# Changes to an antibody Fv against RNA polymerase subunit omega

The target was DNA-directed RNA polymerase subunit omega from Lentisphaerota.

Target sequence: MNNSYLERAKQNIPDPQILSVVAAKRAKQLAAGGRPMVKCDSENLLDIALLEIAEGLLSYEFPDENETSAPAEEETAAEEE

Starting Fv, numbered sequentially along each chain: VH: EVQLQQSGPELVKPGASVKMSCKASGYIPHSPLFHWVKQKPGQGLEWIGYIDLNTGYAKYNEKFKGKATLTSDKSSSTAYMELSSLTSEDSAVYYCARGPPLSYWGQGTLVTVSA VL: DIVMTQSPATLSVTPGDRVSLSCRASQSVDESFHWYRQKSHESPRLLIKYADESLSGIPSRFSGSGSGSDFTLSINSVEPEDVGVYYCQNSYNNTYTFGSGTKLEIK

Nothing was measured: every structure and outcome here is a computed prediction.

## Heavy G99M/P100T

The heavy G99M/P100T mutant, in CDR-H3, was predicted to bind far more tightly than the starting design. Heavy Gly99 had made no steady contact, whereas methionine packed against target Glu55 and Gly56. Heavy Pro100 had simply rested on target Gln11. Threonine kept that packing and hydrogen-bonded to the Gln11 backbone, while its own backbone bonded to target Asn12. Proline, lacking both a hydroxyl and a backbone NH, cannot donate such bonds. The pose also shifted, and neither change could be credited alone. This mutant became the template.

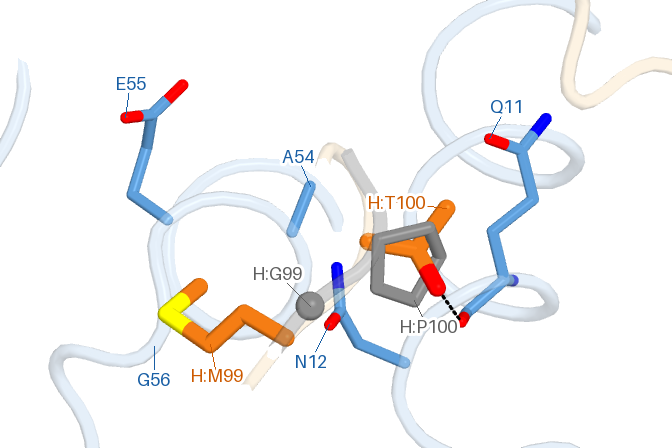
Heavy G99M/P100T near target Gln11, Asn12, Glu55 and Gly56, with old side chains gray, new ones orange and target residues blue. In every panel, a dashed line is a polar contact in that particular model; the description keeps to bonds found in a majority of the models.

## Heavy Y50L

Heavy Y50L, in CDR-H2, was expected to leave the complex about as stable as the template's. Leucine packed on target Pro14 as tyrosine had, suggesting that an aromatic ring was dispensable here. In a shifted pose, heavy Thr55 reached target Ile18 and heavy Tyr57 reached Pro14, while heavy Ser31 lost a hydrogen bond to target Asn12. The template kept tyrosine.

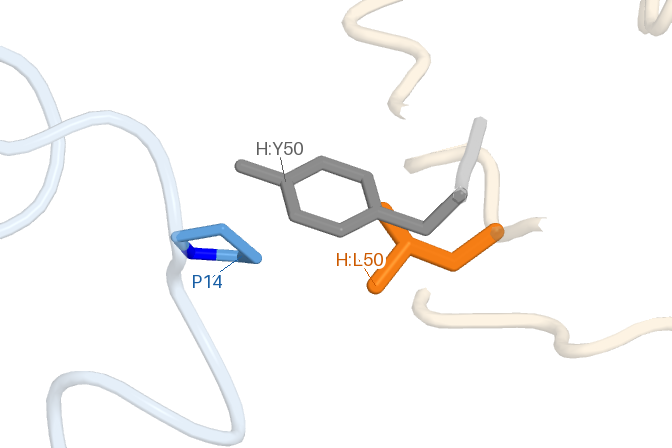
Heavy Y50L beside target Pro14.

## Heavy Y50I/T100Y

The prediction for heavy Y50I/T100Y was much poorer binding. Isoleucine, which branches closer to the backbone than leucine, did not maintain the contact with target Pro14. Heavy Tyr100 still packed on target Gln11 but lacked threonine's hydrogen bond to its backbone, and light Ser32 also lost its bond to Gln11. Either change could have been responsible, and neither was kept.

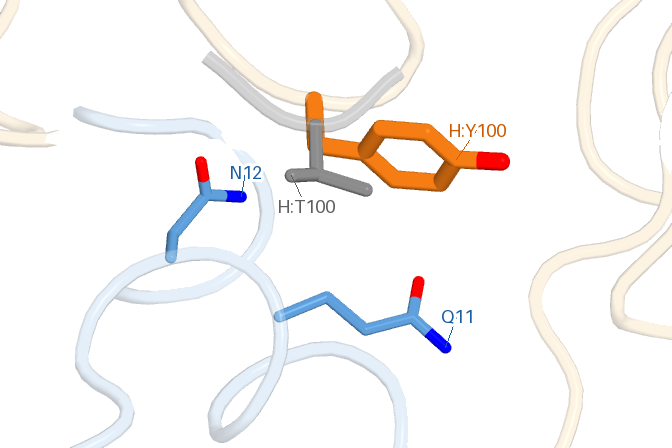
Heavy T100Y beside target Gln11 and Asn12.

## Heavy T100W

Heavy T100W was classed as affinity-reducing in the prediction. Tryptophan preserved the packing on target Gln11 and the backbone bond to target Asn12, but not the bond to the Gln11 backbone. The surrounding network rearranged: light Ser32 and Ser91 released Gln11, and light Asn94 and Tyr96 bonded to it instead. Heavy Met99 also gained packing on Asn12. These replacements apparently fell short, and threonine stayed.

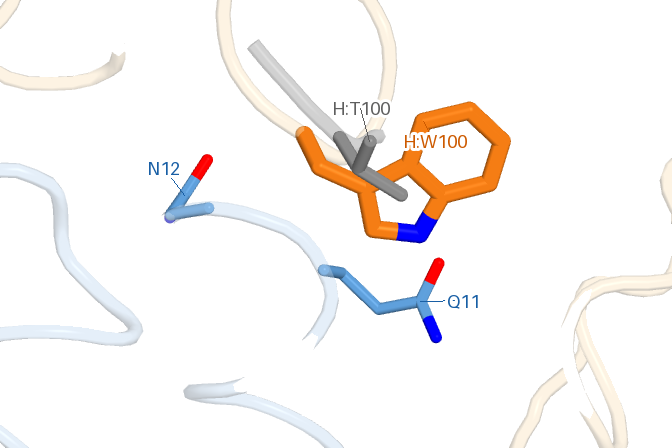
Heavy T100W with target Gln11 and Asn12.

## Heavy T100L

The heavy T100L mutant was modelled as binding far less tightly than the template and was set aside. Leucine also packed on target Gln11 and kept the backbone bond to target Asn12, but had no hydroxyl to offer the Gln11 backbone. Light Ser91 lost its backbone bond to Gln11 too. Since leucine fared worse than the larger tryptophan, bulk alone seemed an inadequate explanation; the missing threonine bond was the common thread.

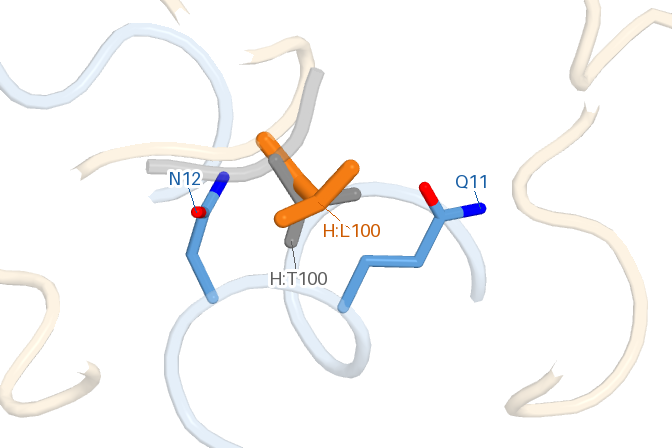
Heavy T100L next to target Gln11 and Asn12.

## Heavy T100R

Heavy T100R was expected to weaken the complex greatly. It gave no reliable pose, so its contacts could not be read. Arginine can donate hydrogen bonds, but its long, charged side chain probably suited this site poorly compared with a short hydroxyl-bearing one. The template retained threonine.

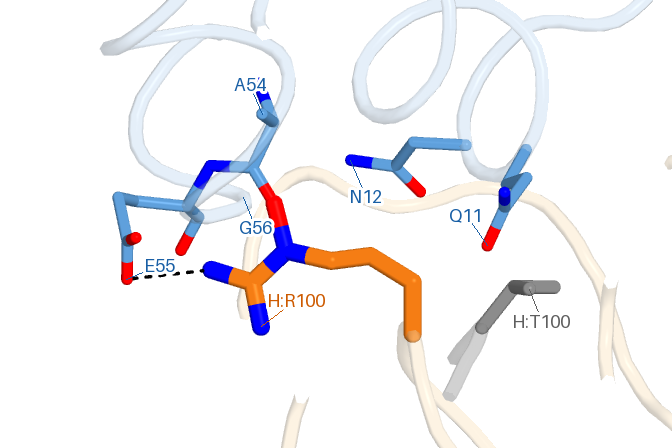
Heavy T100R with target Gln11, Asn12, Ala54, Glu55 and Gly56.

## Light K49S

For light K49S, the computed result was poorer binding. This framework lysine had formed a salt bridge with target Glu55, whereas the short, neutral serine made no steady contact. The pose moved, heavy Met99 came off Glu55, and light Ser91 lost its backbone bond to target Gln11. The charge pair probably helped position the Fv, and lysine was kept.

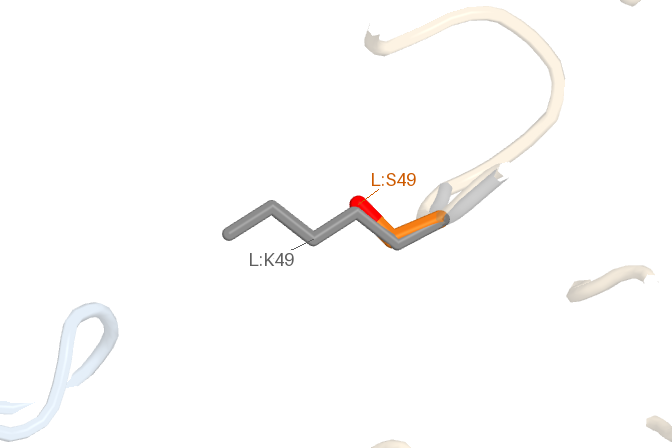
Light K49S, with the old binder laid onto the new pose and no target residue close enough to draw.

## Light Y50E

Light Y50E, in CDR-L2, fell among the changes predicted to reduce affinity. Tyrosine had packed on target Arg8; glutamate did so too and added a salt bridge. However, light Glu31 lost its own bridge to Arg8, and the positive light Lys49 now lay near that arginine. The new acid seems to have displaced an existing partner while bringing like charges together. Tyrosine stayed.

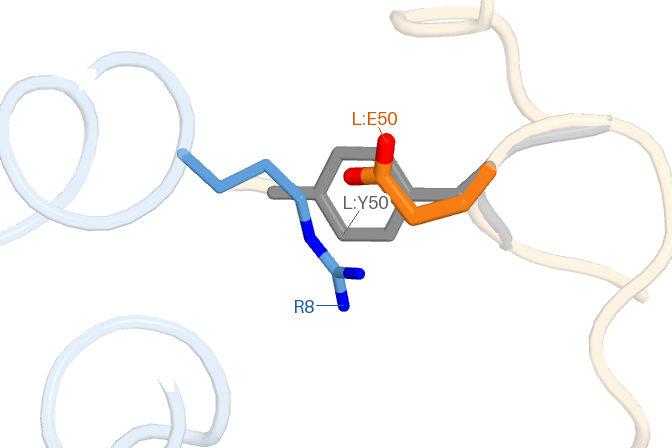
Light Y50E beside target Arg8, with the old binder laid onto the new pose.

## Heavy S31I

The heavy S31I mutant, in CDR-H1, was predicted to bind about as well as the template. Serine had packed on target Asn12 and hydrogen-bonded to its side chain and backbone. Isoleucine gave this up and leaned on target Gly56, while light Ser91 lost its backbone bond to target Gln11. The new packing may have offset the lost polar contacts. The change was not adopted.

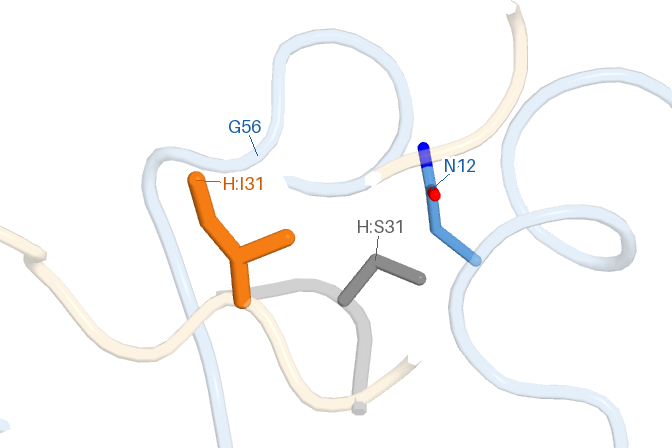
Heavy S31I with target Asn12 and Gly56.

## Heavy I28G

Heavy I28G, also in CDR-H1, was expected to strengthen the complex. Neither isoleucine nor glycine made steady contact with the target, but neighboring heavy Pro29 gained packing on target Leu57. Glycine's backbone freedom may have let the loop settle more favorably, though the contacts did not establish this. The mutant became the template.

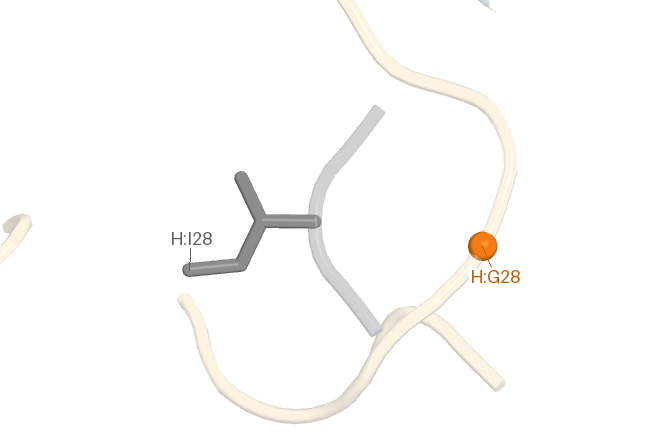
Heavy I28G, with the old binder laid onto the new pose and no target residue near enough to draw.

## Heavy P29A/light H34N

The forecast for heavy P29A/light H34N was poorer binding. Heavy Pro29 had packed on target Gly56 and Leu57, whereas alanine only grazed Gly56, and heavy His30 moved against target Gly56, Leu57 and Leu58. In CDR-L1, light His34 had only brushed target Gln11, and asparagine made no steady contact. Losing proline's packing and rigidity was a plausible cause, but the changes were not tested separately. Both were dropped.

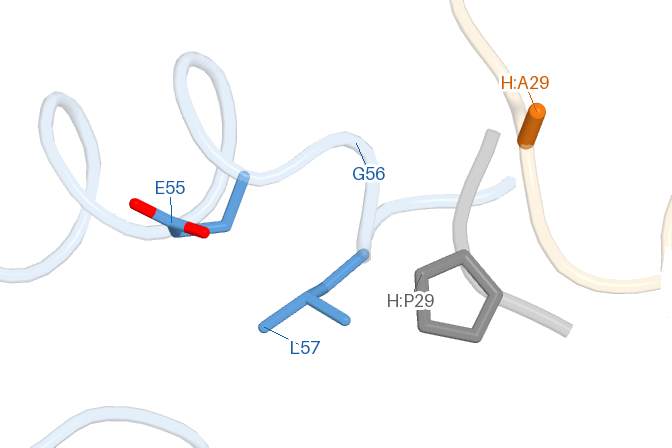
Heavy P29A near target Glu55, Gly56 and Leu57.

## Light E53R

Light E53R, in CDR-L2, was computed to be affinity-reducing. Glutamate had formed a salt bridge with target Arg8, despite lying near the like-charged target Glu55. Arginine removed that bridge and put a positive charge beside Arg8, which probably explained the loss. Elsewhere, heavy Pro29 left target Leu57 and heavy His30 gained packing on target Leu58 and Ser59. Glutamate was retained.

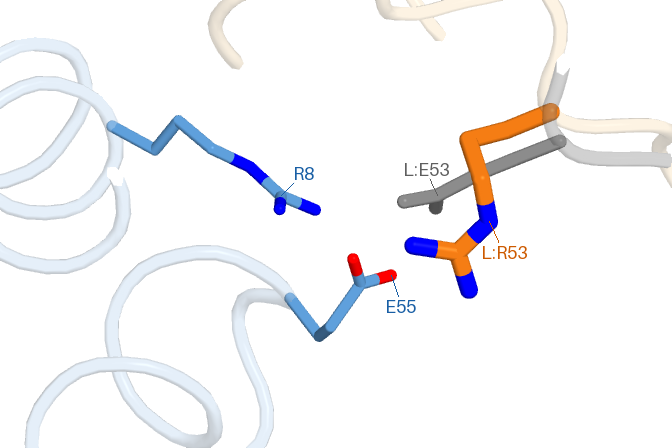
Light E53R with target Arg8 and Glu55.

## Heavy N54W

The heavy N54W mutant, in CDR-H2, was predicted to bind more tightly than the template. Asparagine had scarcely reached target Tyr60 and Phe62. Tryptophan packed on target Ile13, Ile18, Ser59 and Tyr60, its broad ring apparently covering a largely nonpolar patch that asparagine could not span.

Heavy His30 also gained packing on target Leu58 and Ser59, and heavy Thr55 on target Asp15. Heavy Pro29 left target Leu57, heavy Met99 left target Gly56, and light Ser91 lost its backbone bond to target Gln11, so these contacts seemed expendable. This mutant became the template.

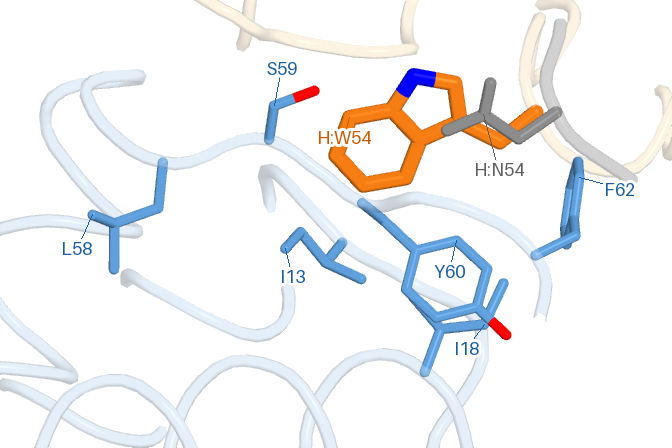
Heavy N54W among target Ile13, Ile18, Ser59, Tyr60 and Phe62.

## Light Y96F

Light Y96F, in CDR-L3, was expected to leave the strength of the complex essentially unchanged. Tyrosine had made only glancing contact with target Gln11 and phenylalanine made no steady contact, while heavy Met99 regained target Gly56. The tyrosine hydroxyl apparently contributed little here. The template stayed as it was.

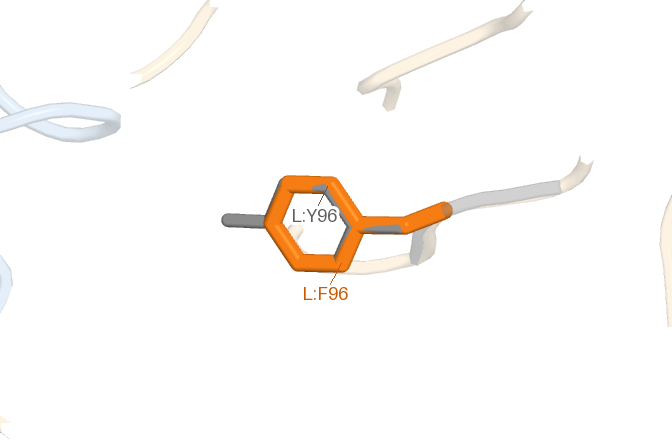
Light Y96F, with the old binder laid onto the new pose and no target residue within drawing range.

## Heavy S31R/light S32R

For heavy S31R/light S32R, the predicted outcome was far poorer binding, with no trustworthy pose. Heavy Ser31 had hydrogen-bonded to target Asn12, and light Ser32, in CDR-L1, to target Gln11. Long, positive side chains may have crowded these sites, but the effect could not be assigned to either one. Neither change was kept.

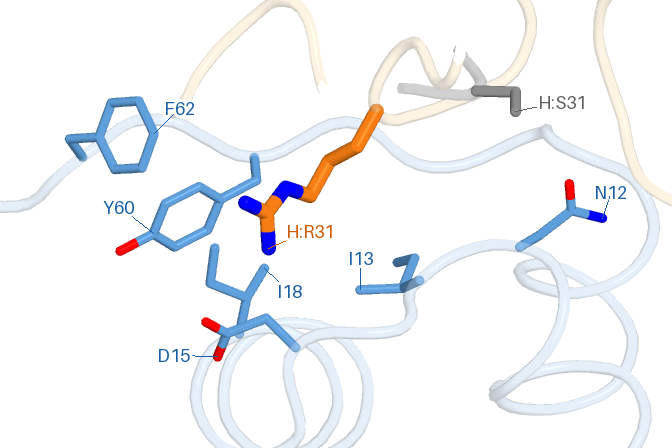
Heavy S31R near target Asn12, Ile13, Asp15, Ile18, Tyr60 and Phe62, with the mutant laid onto the earlier design's pose.

## The resulting design

The best design carried heavy I28G/N54W/G99M/P100T and the original light chain. It had a confidently modelled interface and was predicted to bind far more tightly than the starting Fv.

Final sequence: VH: EVQLQQSGPELVKPGASVKMSCKASGYGPHSPLFHWVKQKPGQGLEWIGYIDLWTGYAKYNEKFKGKATLTSDKSSSTAYMELSSLTSEDSAVYYCARMTPLSYWGQGTLVTVSA VL: DIVMTQSPATLSVTPGDRVSLSCRASQSVDESFHWYRQKSHESPRLLIKYADESLSGIPSRFSGSGSGSDFTLSINSVEPEDVGVYYCQNSYNNTYTFGSGTKLEIK

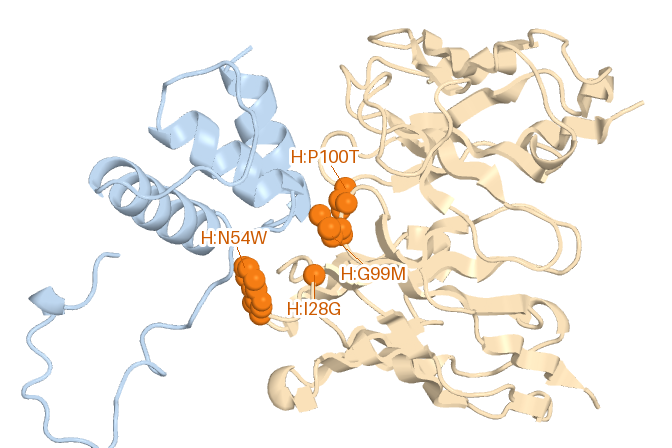
The final complex, with the target pale blue, the binder pale orange and side chains that differ from the start as orange spheres.

## What this target wants from a binder

The predictions favored short polar side chains around the target's helical Gln11 and Asn12. Threonine at heavy 100 outperformed tryptophan, leucine and arginine, probably because its hydroxyl could reach the Gln11 backbone. Serines at light 32, light 91 and heavy 31 completed this network, although heavy 31 tolerated isoleucine.

They also favored matched charges: glutamates at light 31 and 53 for target Arg8, with light Tyr50 packing against it, and lysine at light 49 for target Glu55.

Elsewhere, they favored packing. Tryptophan at heavy 54 covered the patch around target Ile13, Ile18 and Tyr60, and either tyrosine or leucine at heavy 50 served target Pro14. Heavy Met99, introduced together with Thr100, lay against target Glu55. Heavy Pro29 and His30 met the target loop beginning at Gly56, with glycine preferred to isoleucine at heavy 28.

The predictions argued against replacing heavy Thr100 with a larger residue, removing light Lys49, reversing the charge at light 53, adding another acid at light 50, or placing arginines at heavy 31 and light 32 together.